# Reshaping a nanobody against a Henunavirus DUF4365 protein

The starting design is a nanobody that sits on the strands and loops of a DUF4365 domain-containing protein from Henunavirus. All structures and outcomes here are computational predictions, not laboratory measurements.

The target sequence, possibly one domain of the protein: MSQVSTETPEQILGREPAALERQALGDNFIPFHRIGDYVEGNHETGNGEIDAIVLFKIPNQGYVWACRFKGGTDYYPQDYLKKVAKPV

The starting nanobody: EVQLVESGGGVVQPGGSLRLSCVASRISSSNYVIAWYRQTPGNQRDWLATILSSRFTYYADSVKGRFTVSRDNAKNTVYLQMNSLRPEDTALYYCRDYVGDYWGQGTLVTVSS

A model of the two together, with the target as the first chain:
């Protein structure tokens, strides 16, 4: 059982969580990424800073945290993204 | 808050096709995640498809290969293309904004011989 140390749900998501998100965080289903993390998808998706994290239920796959890049429009499953060094 | 309006439902023969539309208002074109569901009388709404982006779409096994979800951000519209329709696809079809947990009022699809 793993949990992000002292963070509240609001601190993790940078906003008031929806009911489903609050339940997931309370059940210790915590996103890997945080608002402000610099991440990479692949060469087609590119890199960016995360500015939104949203919980998504896909009934035949379970719950998925999905992230949006600052200035971007699409959401990407968190497992598609990996933290990388922020450019200087 | 978002308002969702489904359209494109109607009566079609088995083997036919329909394209449903889900128009979102009061959201910027790019900040919502749409899922499609359908419901028959006396039953729960069944999940059909979800679109996170043009690259990340997901489908229930019952419709995979026959239904395709897509998005036109310029029109704030998500589409459900339904091909090879069967009588068991007859239902009230709903779109859902997963981010704000809002639903449309539904559009009726009837597949009958």
């Amino acid at each position: 059982m793993s949990q992000v140390s002292t963070e509240t749900p609001e601190q993790i998501l940078g906003r008031e969580p929806a009911a489903l998100e609050r339940q997931a965080l309370g059940d210790n289903f915590i996103p890997f990424h945080r608002i402000g993390d610099y991440v990479e998808g692949n060469h087609e998706t590119g890199n960016g800073e995360i500015d939104a994290i949203v919980l998504f239920k896909i009934p035949n796959q379970g719950y998925v945290w999905a992230c949006r890049f600052k200035g971007g429009t699409d959401y990407y499953p968190q497992d598609y993204l990996k933290k990388v060094a922020k450019p200087v | 808050e978002v308002q969702l309006v489904e359209s494109g439902g109607g009566v079609v023969q088995p083997g036919g096709s329909l394209r449903l539309s889900c128009v979102a208002s009061r959201i910027s074109s790019s900040n919502y995640v749409i899922a499609w569901y359908r419901q028959t009388p006396g039953n729960q709404r069944d999940w059909l498809a979800t679109i996170l982006s043009s690259r990340f779409t997901y489908y229930a096994d019952s419709v995979k290969g026959r239904f395709t979800v897509s998005r036109d951000n310029a029109k704030n519209t998500v589409y459900l293309q339904m091909n090879s329709l069967r009588p068991e696809d007859t239902a009230l079809y709903y779109c859902r904004d997963y981010v704000g947990d809002y639903w449309g009022q539904g559009t009726l699809v009837t597949v009958s011989s």

Numbering runs sequentially along each chain, with no antibody scheme. In CDR2, binder L52 lies against target F56, Y75 and P77, while binder F56 meets target Y76, P77 and Y80. Binder V33 in CDR1 and Y98 in CDR3 also touch target F56, and framework W47 covers target I58, P59 and N60. Salt bridges join binder R55 to target E44 and binder R71 to target D74.

## S to R at position 30, N to M at position 31

What do two longer side chains bring to CDR1? A predicted gain, and this design becomes the baseline. Binder S30 only grazes target T73, whereas R30 hydrogen-bonds to the backbone of target G72 and, through its own backbone, to target R68. M31 gives up N31's hydrogen bond and packing with that arginine. The new bonds may outweigh both this loss and the closeness of two positive charges.

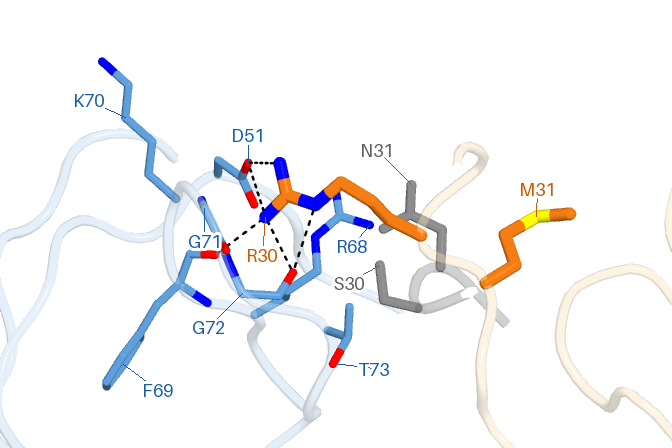
S to R at position 30 and N to M at position 31 near target R68, G72 and T73, with old side chains gray, new ones orange and target residues blue. Each close-up shows one of several predicted models, with close polar atoms joined by dashes; some don't hold up in repeat predictions, and the text doesn't count them.

## Y to N at position 58, Y to S at position 59

Can small polar residues stand in for two tyrosines? The design is far inferior by the score, with no reliable placement on the target. In the baseline, binder Y58 rests on target I58 and Q61, and the Y59 backbone hydrogen-bonds to target N60. Lost aromatic packing is a plausible cause.

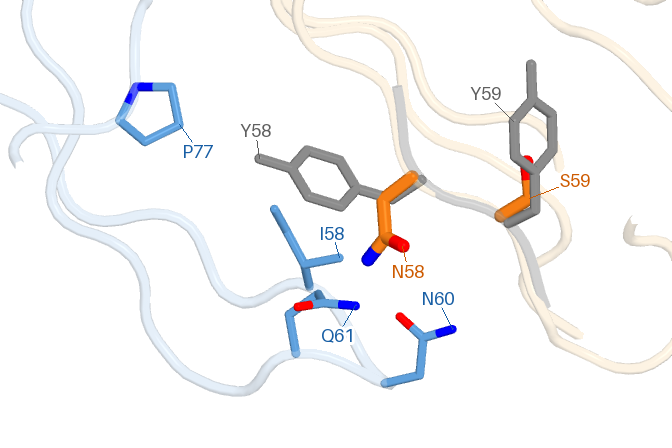
Y to N at position 58 and Y to S at position 59, laid onto the earlier pose beside target I58, N60 and Q61.

## L to G at position 52, Y to D at position 98

What follows when glycine and an acid replace two bulky residues? A large predicted loss, and no settled pose. Binder L52 packs against target F56, Y75 and P77 and pairs backbones with Y75, while binder Y98 covers target F56 and K57. Both substitutions probably strip nonpolar cover from target F56.

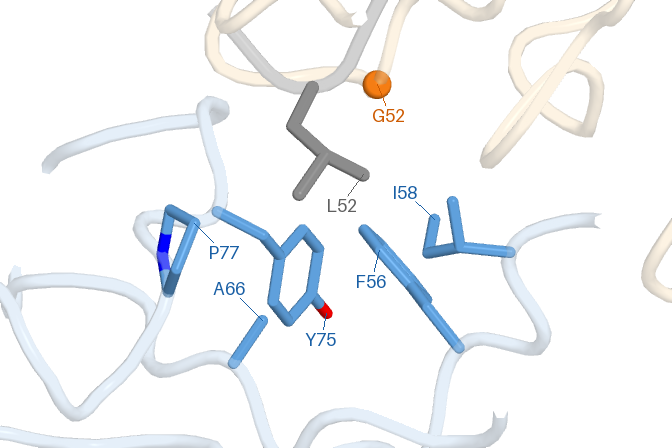
L to G at position 52 among target F56, Y75 and P77.

## R to G at position 55, F to Y at position 56

How does CDR2 take losing a charge and gaining a hydroxyl? By the model, it leaves the nanobody far less likely to bind, its position uncertain. Glycine cannot reproduce R55's salt bridge to target E44 or hydrogen bond to target Y80. The hydroxyl might also disturb the ring's fit against target Y76, P77 and Y80.

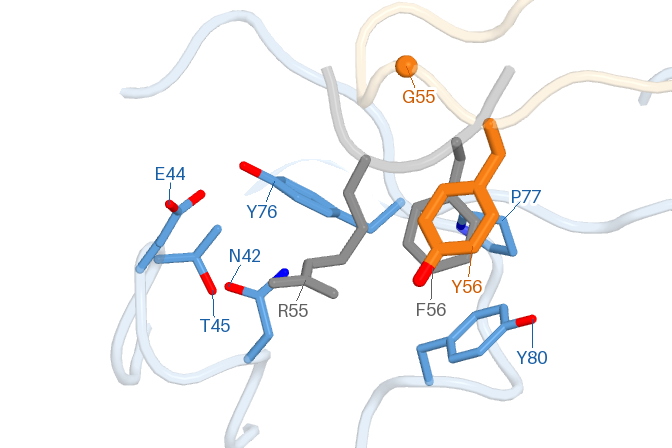
R to G at position 55 and F to Y at position 56 near target E44, Y76, P77 and Y80.

## S to A at position 53, Y to D at position 58

What about an alanine and an acid in CDR2? The predicted loss is large, and no dependable complex emerges. Baseline S53 touches target D74 and Y76. Aspartate at binder position 58 would put a charge where a ring meets the nonpolar target I58, which may be costly.

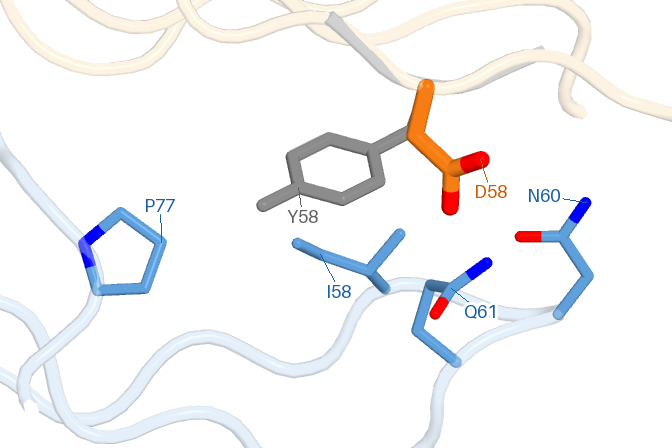
Y to D at position 58, laid onto the earlier pose beside target I58 and Q61.

## S to N at position 53, Y to L at position 59

How do an amide and a leucine compare? They are inferior by the score. Binder N53 keeps target D74 but trades packing on target Y76 for a hydrogen bond to the Y75 backbone. Binder L59 and W47 both lose target N60. New contacts, such as binder L52 with target A66, apparently do not compensate.

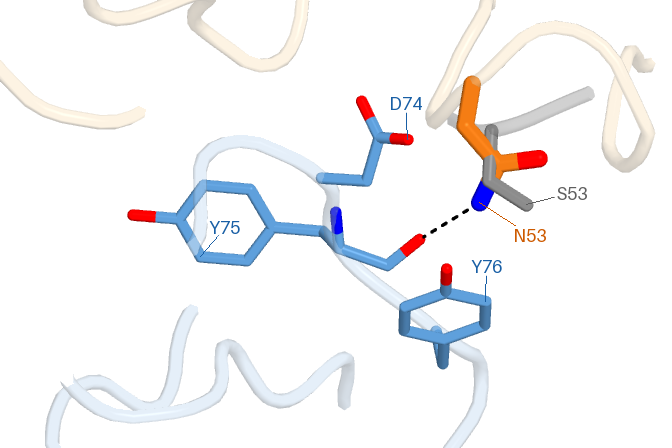
S to N at position 53 beside target D74, Y75 and Y76.

## Y to D at position 32, Y to K at position 98

What if two tyrosines become charged? The design is more likely to bind, by the model, and becomes the baseline. Where Y32 only brushes target T73, D32 forms a salt bridge with target R68 and packs against target Y75. K98 keeps target F56 but lets go of target K57. Binder V99 gains target Y75, while binder R71 loses its salt bridge. Pairing with R68 may help, though neither substitution is tested alone.

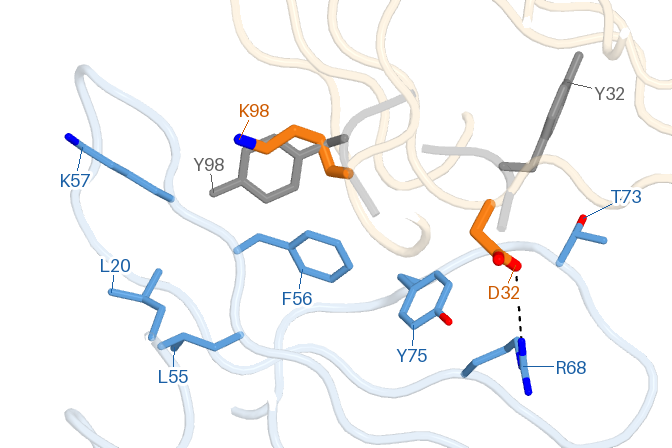
Y to D at position 32 and Y to K at position 98 near target F56, K57, R68 and Y75.

## D to Y at position 32, S to P at position 54

Does restoring the tyrosine alongside a proline matter? The prediction is essentially unchanged, so the baseline stays. Y32 exchanges contacts with target R68 and Y75 for packing on T73, and binder R71 regains its bridge to target D74, perhaps balancing the exchange. Binder position 54 makes little contact either way.

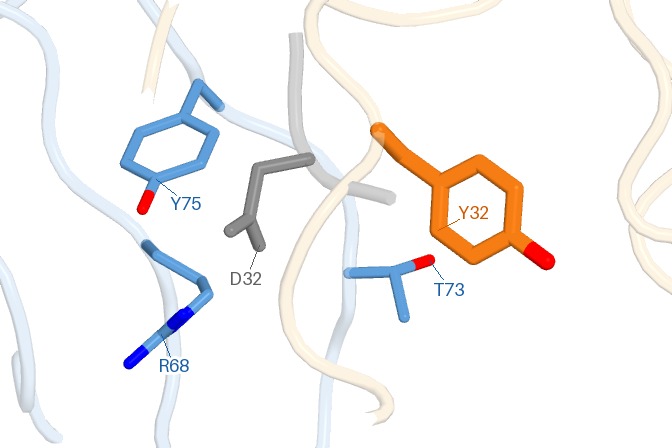
D to Y at position 32 beside target R68, T73 and Y75.

## V to A at position 33, R to K at position 55

Are two conservative substitutions tolerated? They bring a predicted loss. A33 keeps target F56 but loses target Y75, and K55 holds neither of R55's partners, target E44 and Y80. The pose shifts, breaking binder D32's salt bridge and L52's backbone bond. Positive charge alone may not replace arginine.

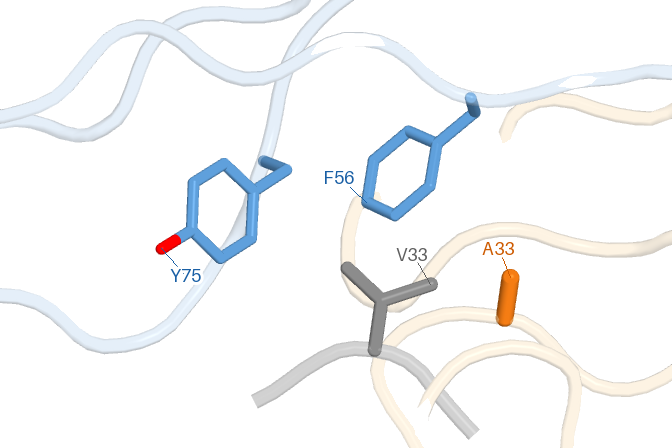
V to A at position 33 beside target F56 and Y75.

## D to Y at position 32, R to K at position 55

And if that lysine accompanies the tyrosine instead? The design is far inferior by the score and cannot be placed with confidence. It replaces the residues that form salt bridges with target R68 and E44. Since Y32 is tolerated alongside P54, suspicion falls on K55.

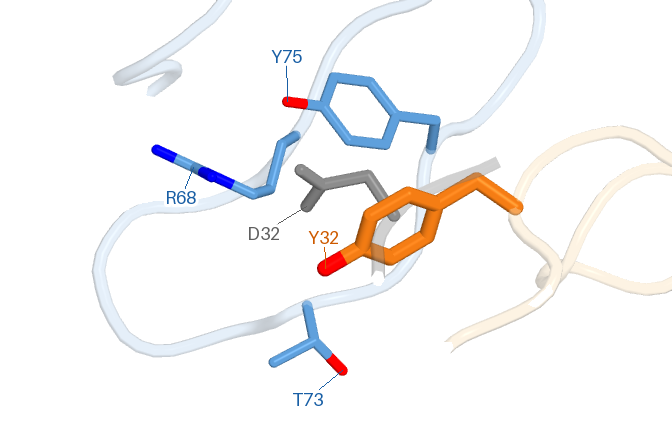
D to Y at position 32 with target R68, T73 and Y75.

## S to A at position 53, R to K at position 55

How does the lysine fare with a nearby alanine? Binding is much less likely, by the model, and the pose is unresolved. Binder S53's fit against target D74 and Y76 and R55's hold on target E44 and Y80 may both suffer.

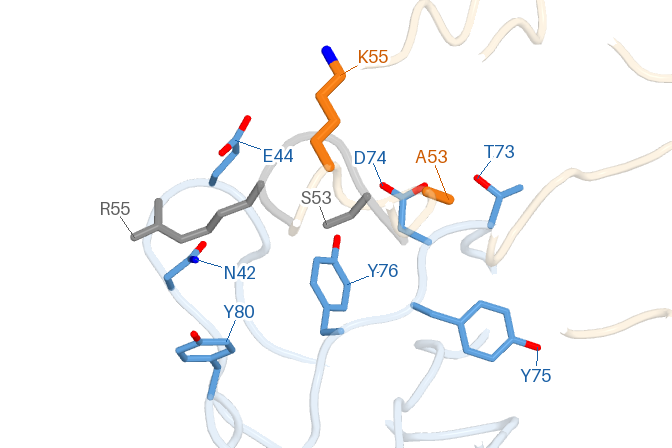
S to A at position 53 and R to K at position 55 near target E44, D74, Y76 and Y80.

## R to S at position 55, K to T at position 98

Can short hydroxyl side chains replace long basic ones? The result is a predicted loss. S55 hydrogen-bonds to target E44, but the salt bridge and the packing on target Y80 disappear. T98 scarcely reaches target F56, which K98 lies against. Reach seems to matter at one or both sites.

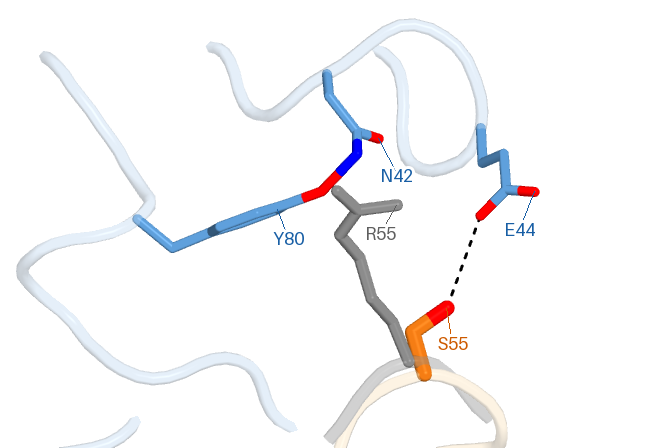
R to S at position 55 near target N42, E44 and Y80.

## F to W at position 56, Y to F at position 58

Is one aromatic ring as good as another? Here the predicted loss is large, with no trustworthy pose. Tryptophan may crowd target Y76, P77 and Y80, where binder F56 fits, or binder Y58's hydroxyl may matter near target Q61. The contacts do not decide between these.

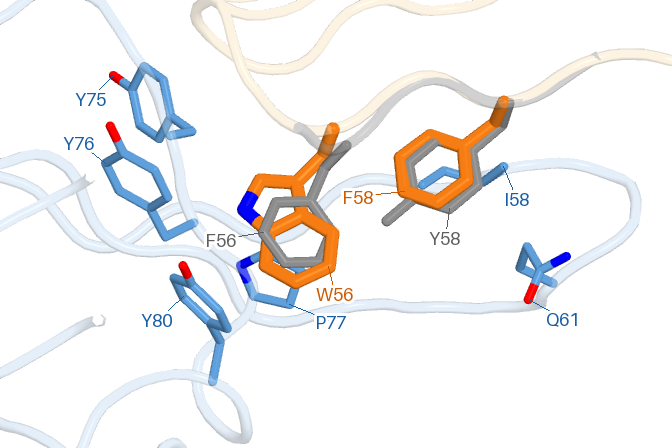
F to W at position 56 and Y to F at position 58, laid onto the earlier pose near target I58, Q61, Y76 and Y80.

## D to V at position 32, L to F at position 52

What does extra hydrophobic surface do? This design is far less likely to bind, by the model. V32 keeps target Y75 but cannot bridge to target R68. F52 adds target I58 and A66 to leucine's partners, yet the pose shifts and the backbone pairing with target Y75 breaks. Touching more residues need not mean fitting better.

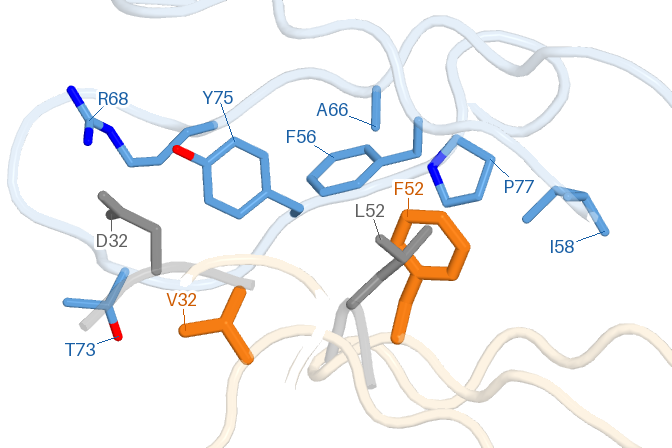
D to V at position 32 and L to F at position 52 among target F56, I58, A66, R68 and Y75.

## L to Y at position 52, Y to R at position 58

Does CDR2 accept a tyrosine and an arginine here? By the score the pair is far inferior, and no convincing arrangement appears. Y52 may be too bulky for leucine's place among target F56, Y75 and P77, while R58 would bring charge to target I58.

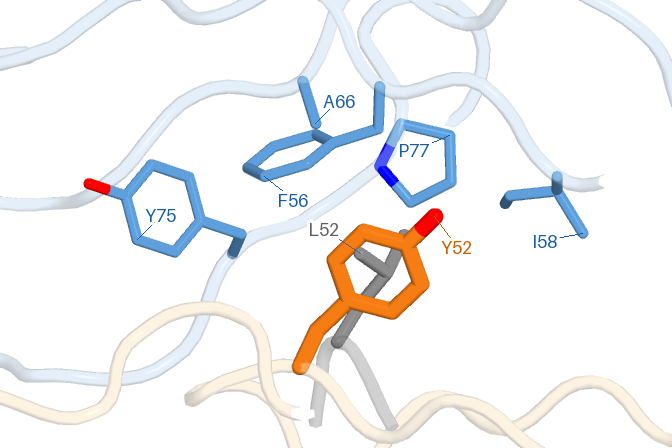
L to Y at position 52, laid onto the earlier pose among target F56, Y75 and P77.

## D to Y at position 32, V to A at position 33

What happens when two substitutions seen earlier come together? They give a predicted gain and form the new baseline. Y32 gives up the salt bridge but packs against target R68, T73 and Y75, while A33 keeps target F56 and releases Y75. Binder R30 gains a hydrogen bond to the target G71 backbone, and binder T50 reaches target I58. The smaller alanine may let the tyrosine settle against Y75, which would explain why neither appears in a gain with other partners.

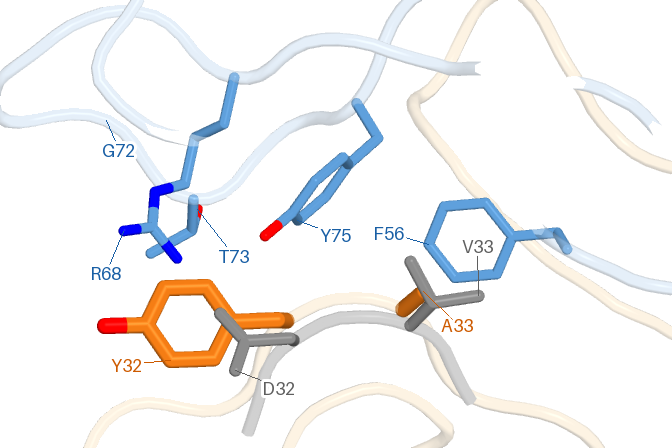
D to Y at position 32 and V to A at position 33 near target F56, R68, T73 and Y75.

## R to K at position 30, R to K at position 55

Can lysines do the work of two arginines? A large predicted loss follows, with the placement in doubt. Baseline R30 bonds to the target G71 backbone and touches target T73. Binder R55 now packs against and hydrogen-bonds to target Y80, a role that may suit its flat guanidinium group better than lysine's amine.

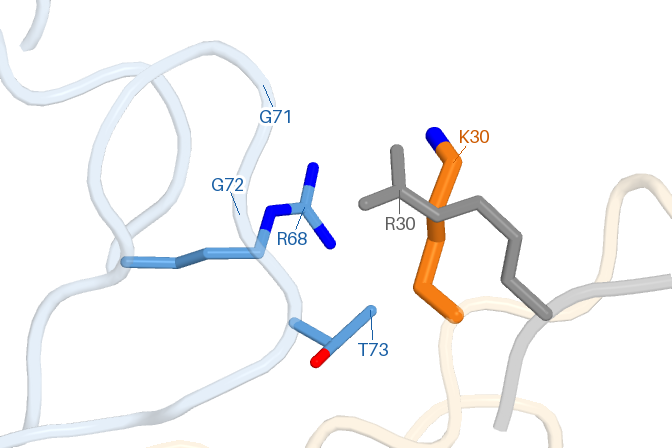
R to K at position 30, laid onto the earlier pose near target G71, G72 and T73.

## R to K at position 30, S to P at position 54

What if K30 comes with the proline instead? The design is about level by the score, and the baseline stays. K30 keeps target T73 without the bond to target G71, and P54 only skims target D74. This suggests that the preceding loss comes mainly from binder position 55.

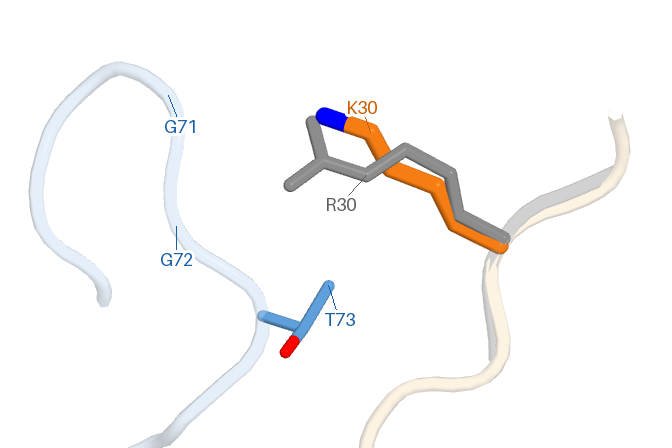
R to K at position 30 beside target G71, G72 and T73.

## The resulting design and what the target asks of it

The best design overall carries R30, M31, A33 and K98, with Y32 restored. By the model it is far more likely to bind than the start, and its interface is confidently predicted.

Its sequence: EVQLVESGGGVVQPGGSLRLSCVASRISSRMYAIAWYRQTPGNQRDWLATILSSRFTYYADSVKGRFTVSRDNAKNTVYLQMNSLRPEDTALYYCRDKVGDYWGQGTLVTVSS

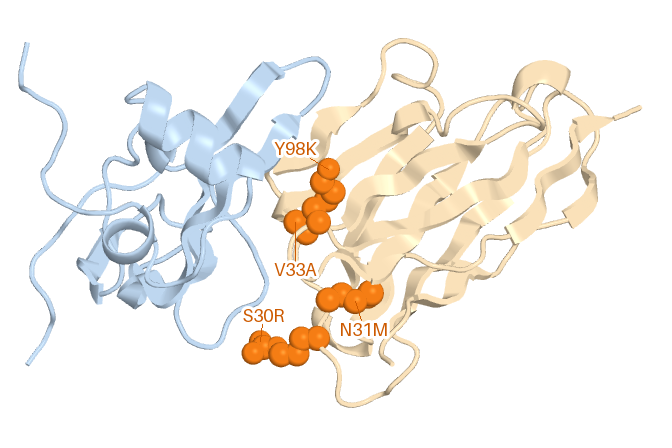
The whole final complex, target pale blue and binder pale orange, with side chains that differ from the start as orange spheres.

The predictions favor keeping the CDR2 core: leucine at 52 among target F56, Y75 and P77, serine at 53 beside target D74 and Y76, arginine at 55 against target Y80, phenylalanine at 56 on target Y76, P77 and Y80, and tyrosine at 58 on target I58 and Q61. Binder W47 and the Y59 backbone hold the target loop at N60. Because substitutions come in pairs, each individual preference is an inference.

There is more freedom around this core. The predictions favor tyrosine at binder position 32 with a small alanine at 33, accept arginine or lysine at 30 and proline at 54, and suggest a side chain at 98 long enough to reach target F56. They argue against shrinking or enlarging binder L52, replacing R55 even with lysine, putting charge at 58, or adding contacts at the expense of the backbone pairing between binder L52 and target Y75.